# Designing a minibinder against a bacterial restriction endonuclease

The starting design was a 64-residue minibinder with three helices and a short strand. The strand paired with a strand of the target, a bacterial restriction endonuclease, and the helices lay against the surface on either side. All structures here were modeled, so every effect on binding is a prediction.

Target sequence: MDPIFTLQWSEFVLAERLQEDLPKKHGYSVWIPLSRQEKGVDLAILRRRRDGTTKTVTLQVKASRTYRTSEPKREATQRHAFHTWFNRFEVPDEADFILLFGQYAPDVARTRNVGPHWYKDMTLLFTNHEMKELISNCRTVGGKEDRMFAFGFDDDSKIVQVRGDAGRGQRDFTPYLLSNRLDLLRNALDA

Starting design: MSDAIQKLFEELNAEYPEESRSIRKKLKKKSGYTVVVPVDSFEDVQKRLNEIQQEEIKEIREKE

A model of the two together, with the target as the first chain:
Amino acid sequence: MDPIFTLQWSEFVLAERLQEDLPKKHGYSVWIPLSRQEKGVDLAILRRRRDGTTKTVTLQVKASRTYRTSEPKREATQRHAFHTWFNRFEVPDEADFILLFGQYAPDVARTRNVGPHWYKDMTLLFTNHEMKELISNCRTVGGKEDRMFAFGFDDDSKIVQVRGDAGRGQRDFTPYLLSNRLDLLRNALDA
Amino acid sequence: MSDAIQKLFEELNAEYPEESRSIRKKLKKKSGYTVVVPVDSFEDVQKRLNEIQQEEIKEIREKE
């Protein structure tokens, strides 16, 4: 018996966080489509505007695990304690935005006196266009289409691309953190 | 899709008609039913769906 809908726990957590950041008292509401047997839109955000009209944006969520960098931390200059990678995907036209969510699940057997910030999730917000551009430019070192792209970070203050950029490692994605882009959502819902 | 689930979806669409319409315009899915719920109601709706499915499984086993 096929399920009528499925929602990953990580997607529900993001929906609750979005509702907290875009509160109901300002006219925002976060909605979950129940029928999602095929990939597409996972979340929607509505704004009831002062003139009584409703504005809607749609989002797709892509979740992946965040991994600790092991063995290569022999050098003091190693700058990425964590990395999160995603398979390439077809960006649906129906999604106004894409959320990339890197979940950290610490290995308690290897954990010592680390602060709470060491299990902070990475959440990046892209417009549909930005996500399509990143994927269309996703290249291996050899210049061929890469099947994956990835980000490296120590905390949410500096996020860099570490795979899918033809080995250049040049691009800073810190500005794409959801916490840095909430006005992008607000502006789309106020337009 | 069972009648009980379809009835639940019809109730949900009737409860949020403007919101459902606005979101559905953006959803160009081929699936049979696209029903939207606010995040605050999601766990209750999921519980109701699970209860319907469990009752349907029980009925199938009783016929066997």
């Amino acid at each position: 018996m096929d399920p009528i809908f499925t929602l990953q726990w990580s997607e529900f957590v993001l929906a609750e966080r979005l509702q907290e950041d875009l509160p109901k008292k300002h006219g925002y509401s976060v909605w979950i489509p129940l029928s999602r047997q095929e990939k597409g839109v996972d979340l929607a955000i509505l704004r009831r505007r002062r003139d009584g009209t409703t504005k809607t944006v749609t989002l797709q969520v892509k979740a992946s695990r965040t991994y600790r960098t092991s063995e290569p931390k022999r050098e003091a200059t190693q700058r990425h304690a964590f990395h999160t990678w995603f398979n390439r995907f077809e960006v649906p036209d129906e999604a106004d935005f894409i959320l990339l969510f890197g979940q950290y699940a610490p290995d308690v057997a290897r954990t010592r006196n680390v602060g709470p910030h060491w299990y902070k999730d990475m959440t990046l917000l892209f417009t549909n266009h930005e996500m399509k551009e990143l994927i269309s430019n996703c290249r291996t070192v050899g210049g061929k289409e890469d099947r994956m792209f990835a980000f490296g970070f120590d905390d949410d203050s500096k996020i860099v691309q570490v795979r899918g950029d033809a080995g250049r490692g040049q691009r800073d994605f810190t500005p794409y953190l959801l916490s840095n882009r909430l006005d992008l959502l607000r502006n789309a819902l106020d337009a | 899709m069972s009648d009980a689930i379809q009835k639940l979806f019809e109730e949900l669409n009737a409860e949020y008609p403007e919101e459902s319409r606005s979101i559905r315009k953006k959803l160009k899915k081929k699936s049979g039913y696209t029903v939207v719920v606010p995040v605050d109601s999601f766990e209750d709706v999921q519980k109701r769906l699970n209860e319907i499915q469990q009752e349907e499984i029980k009925e199938i086993r009783e016929k066997e």

Binder residues are identified by position, while labels such as W31 always mean target residues.

## 1. Positions 5, 36 and 37

The replacements were I to A at position 5, V to N at 36 and V to I at 37. Predicted affinity fell far below that of the starting design. Alanine no longer reached I4, and asparagine kept W31 but lost P33. Isoleucine preserved the backbone pairing with I32. Lost hydrophobic contact may have contributed, though the replacements were not tested separately.

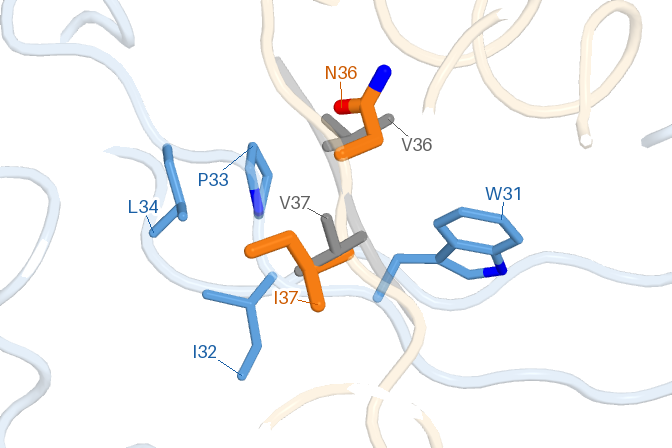
V to I at 37 and V to N at 36, with old side chains gray, new ones orange, and target W31, I32, P33 and L34 blue. Throughout, dashed lines are the polar contacts of just the one model drawn; the text follows the consensus of the predictions, so the two can differ.

## 2. Positions 26, 27 and 40

K to Q at position 26, L to V at 27 and D to W at 40 together severely impaired predicted binding. The variant could not be placed reliably on the target. Lysine had formed a salt bridge with D96, aspartate another with K24, and leucine had rested against V41. Removing both charges plausibly weakened two separate anchors.

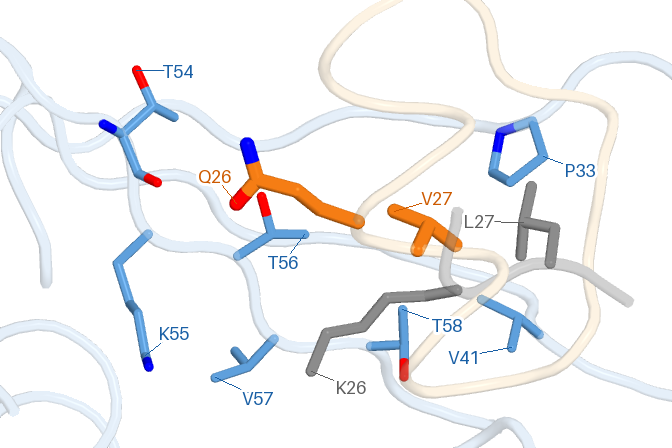
K to Q at 26 and L to V at 27, overlaid on the earlier pose near target V41, T56 and T58.

## 3. Positions 40, 42 and 45

With D to I at position 40, F to W at 42 and V to M at 45, expected affinity was much lower. No dependable binding arrangement emerged. Phenylalanine had filled a hydrophobic patch formed by F5, L7, F12, I32 and L34, where tryptophan may have been too bulky. Isoleucine also could not supply the salt bridge to K24.

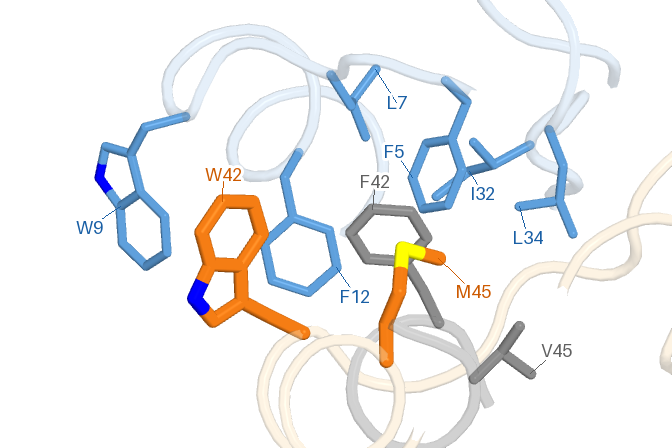
F to W at 42 and V to M at 45, overlaid on the earlier pose near target L7, F12, I32 and L34.

## 4. Positions 27, 37 and 49

L to I at position 27, V to A at 37 and L to K at 49 gave far weaker modeled binding than the best design so far. The binder shifted, although positions 27 and 37 kept their partners. Position 49 left F5 for L7 and L34, putting a charged side chain in hydrophobic surroundings that probably suited leucine better.

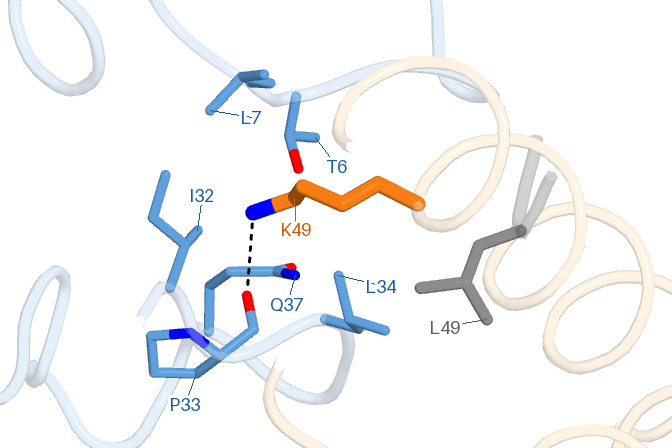
L to K at 49 near target L7 and L34, with the old binder overlaid on the new pose.

## 5. Positions 34 and 36

The replacements were T to F at position 34 and V to A at 36. Predicted affinity improved, and this became the best design so far. Threonine had only grazed S35, whereas phenylalanine lay against P33. Alanine gave up P33 but kept W31. Aromatic rings pack well on proline, which could explain the gain, although the two replacements arrived together.

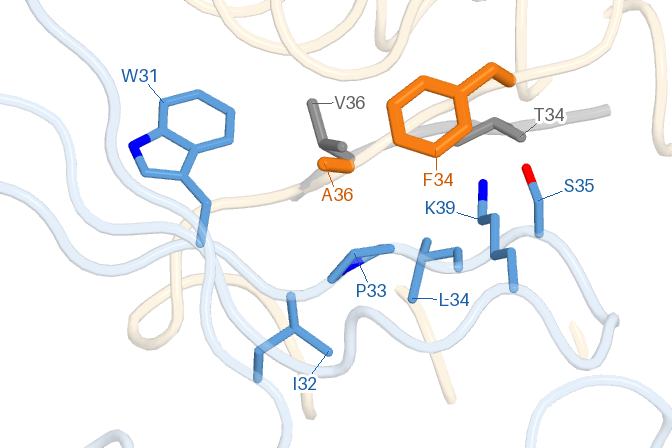
V to A at 36 and T to F at 34 beside target W31, P33 and S35.

## 6. Positions 19, 29 and 49

E to V at position 19, K to E at 29 and L to W at 49 sharply reduced predicted binding. Valine kept W31 and L46 but lost the salt bridge to R48. Glutamate removed a like-charge pairing with K39, and tryptophan spread from F5 onto P3 and I4. Those last two changes looked helpful, so the contacts did not readily explain so large a drop.

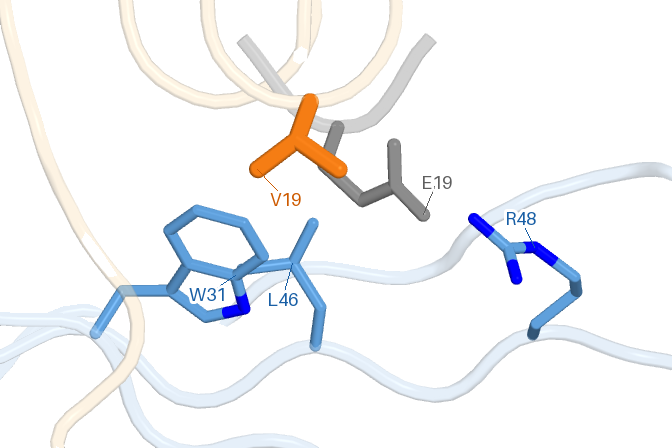
E to V at 19 beside target W31, L46 and R48.

## 7. Positions 18, 34 and 37

For E to F at position 18, F to S at 34 and V to I at 37, computed affinity was lower than for the best design so far. The new phenylalanine found no stable partner, and isoleucine kept valine's contacts. Serine lost P33 and merely brushed S35 and Q37, consistent with a useful role for the ring at 34.

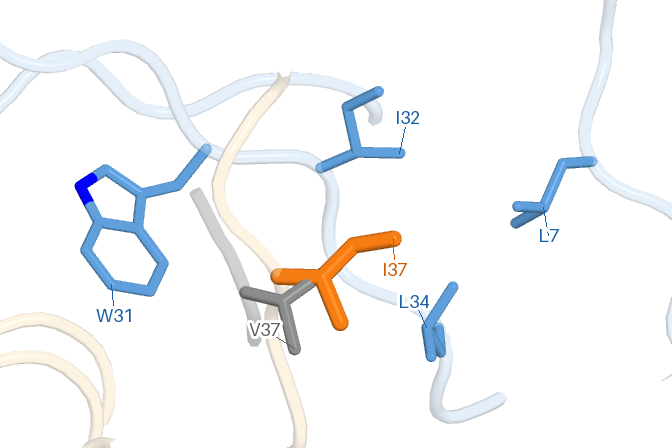
V to I at 37 among target L7, W31, I32 and L34.

## 8. Positions 20, 28 and 42

S to N at position 20, K to G at 28 and F to Y at 42 strengthened modeled binding, and all were carried forward. Tyrosine kept the ring's contacts with L7, F12, I32 and L34 while adding a hydrogen bond to the L7 backbone. That was the likeliest source of the gain, though it was not isolated. Asparagine only skimmed W31, and position 28 had no lasting contact before or after.

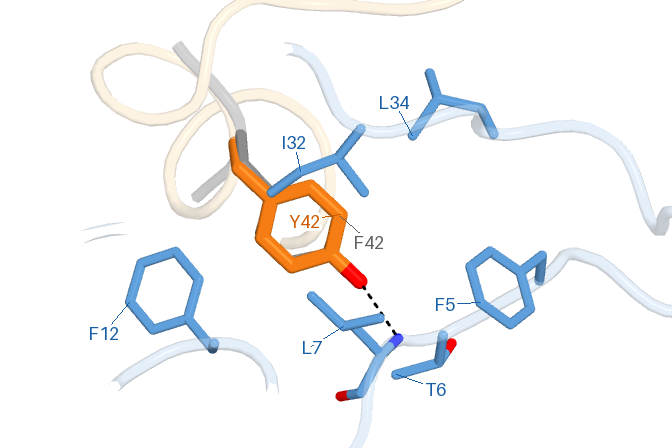
F to Y at 42 among target L7, F12, I32 and L34.

## 9. Positions 16, 18 and 37

The replacements were Y to S at position 16, E to Y at 18 and V to S at 37. Predicted affinity dropped steeply, and the model gave no trustworthy placement. The original tyrosine had covered W31 and valine had packed against L34, while glutamate had hardly met T54. Small, polar serines probably could not replace that hydrophobic packing.

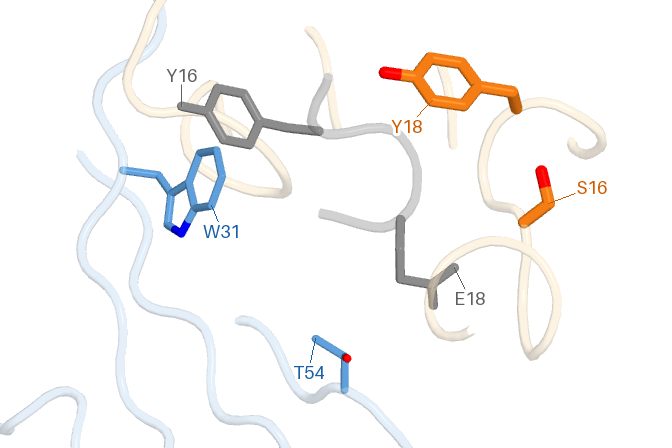
E to Y at 18 and Y to S at 16, overlaid on the earlier pose near target W31 and T54.

## 10. Positions 35 and 40

V to I at position 35 and D to P at 40 greatly impaired expected binding. The backbone pairing at 35 moved from L34 to I32, and proline lost the salt bridge to K24. Nearby, position 39 lost E16 and Q19, and the tyrosine at 42 lost its hydrogen bond. The strand and the start of the third helix both appeared disturbed.

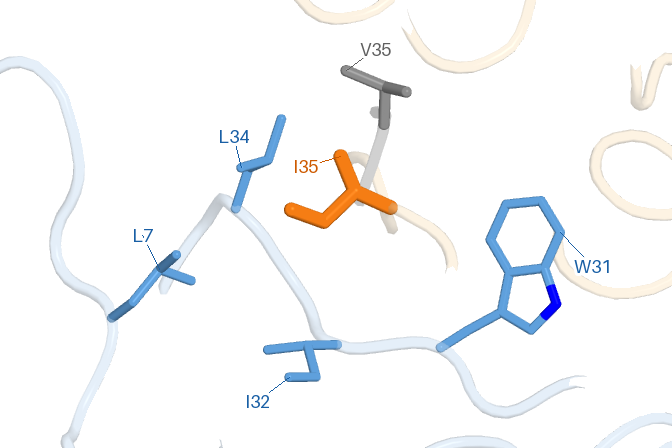
V to I at 35 near target I32 and L34, with the old binder overlaid on the new pose.

## 11. Positions 16, 18 and 23

With Y to T at position 16, E to P at 18 and I to K at 23, predicted affinity was far lower. The binding arrangement became uncertain. Isoleucine had nestled against W31, A44 and L46, a poor setting for a charge. Threonine also removed the ring that had covered W31, and proline may have strained the second helix.

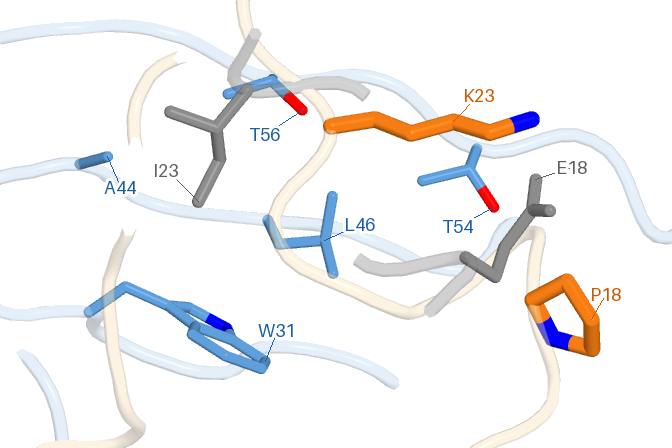
I to K at 23 and E to P at 18 near target W31, A44, L46 and T54.

## 12. Positions 33, 43 and 56

Y to D at position 33, E to G at 43 and E to D at 56 left modeled binding about level with the best design so far, and were not kept. Position 33 lost its backbone hydrogen bond to S35. Glycine gave up contact with F12 but removed a like charge near E16, effects that may have canceled. Position 56 stayed off the interface.

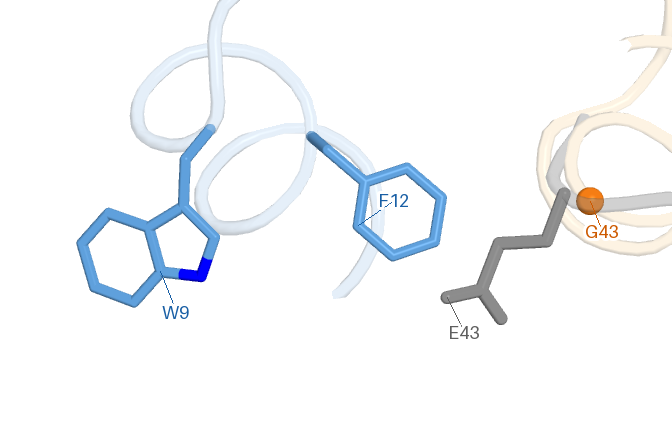
E to G at 43 beside target W9 and F12.

## 13. Positions 19, 22 and 36

The replacements were E to G at position 19, S to A at 22 and A to V at 36. Predicted affinity held steady, so the best design so far stood. Glycine lost the R48 salt bridge, suggesting that its loss alone did not explain step 6. Alanine traded a hydrogen bond to T56 for contact with L46. Valine added I32 and P33 to its W31 contact, perhaps offsetting the losses.

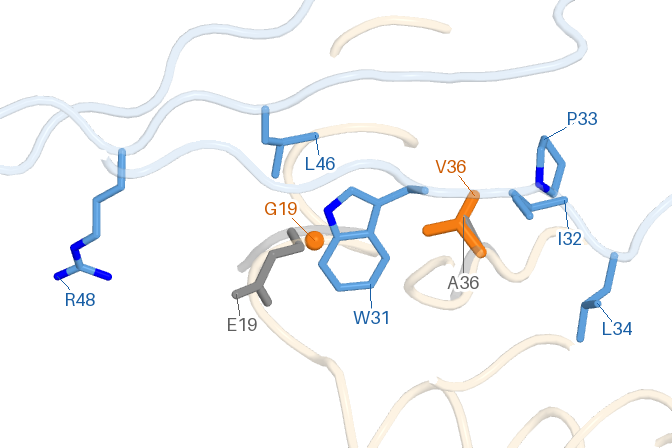
A to V at 36 and E to G at 19 near target W31, P33, L46 and R48.

## 14. Positions 40, 46 and 56

D to E at position 40, Q to K at 46 and E to D at 56 hardly moved computed binding and were not retained. Glutamate preserved the K24 salt bridge, suggesting that charge mattered more than length there. Position 46 exchanged a hydrogen bond to the F5 backbone for contact with T6, and position 56 again had no partner.

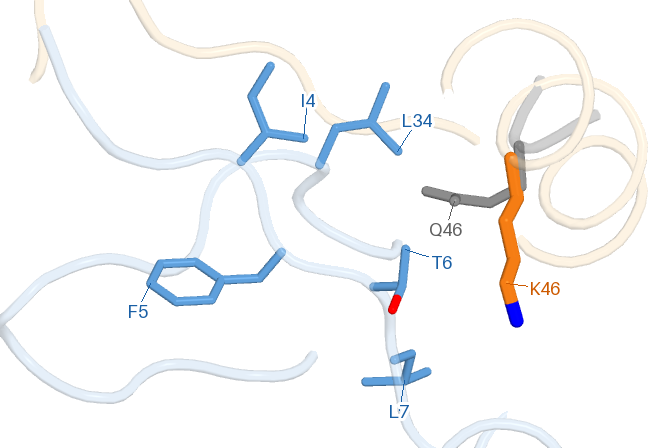
Q to K at 46 near target F5 and T6.

## 15. Positions 29, 33 and 64

For K to I at position 29, Y to D at 33 and E to Q at 64, predicted affinity was higher, and all were kept. Isoleucine settled against Q37, which lysine had only grazed. Aspartate this time retained the backbone hydrogen bond to S35, position 35 gained another, and position 64 stayed clear of the target. Closer loop packing was a plausible cause, though no replacement was isolated.

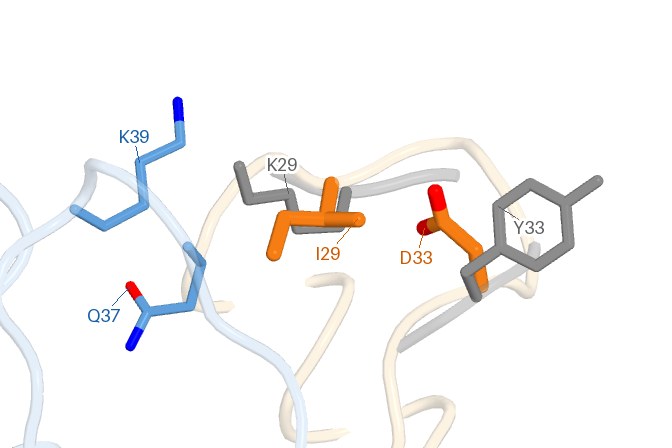
K to I at 29 and Y to D at 33 near target Q37 and K39.

## The best design and what the target favored

The best design overall combined the replacements from steps 5, 8 and 15. It had a confidently modeled interface and was predicted to bind far better than the start.

Final design: MSDAIQKLFEELNAEYPEENRSIRKKLGIKSGDFVAVPVDSYEDVQKRLNEIQQEEIKEIREKQ

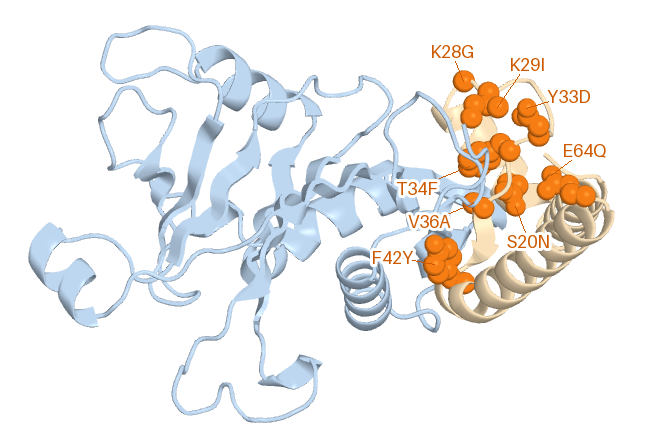
The final complex, with the target pale blue, the binder pale orange and the replaced side chains as orange spheres.

The predictions favored keeping the valines at binder positions 35, 37 and 39, whose backbones paired with L34, I32 and V30. Around them, they favored tyrosine at 16 and isoleucine at 23 against W31, phenylalanine at 34 against P33, and tyrosine at 42 in the hydrophobic patch by L7. Isoleucine suited position 29, and leucine suited 27 and 49. The preferred charges were an acid at 40 for K24 and lysine at 26 for D96. Positions 19, 22, 36, 43, 46 and 56 showed some latitude.

Because replacements came in groups, the cautions are inferences. The predictions argued against charges at hydrophobic positions 23 and 49, small polar residues at 16, 34 and 37, tryptophan at 42, proline at 18 or 40, and removing the charges at 26 and 40.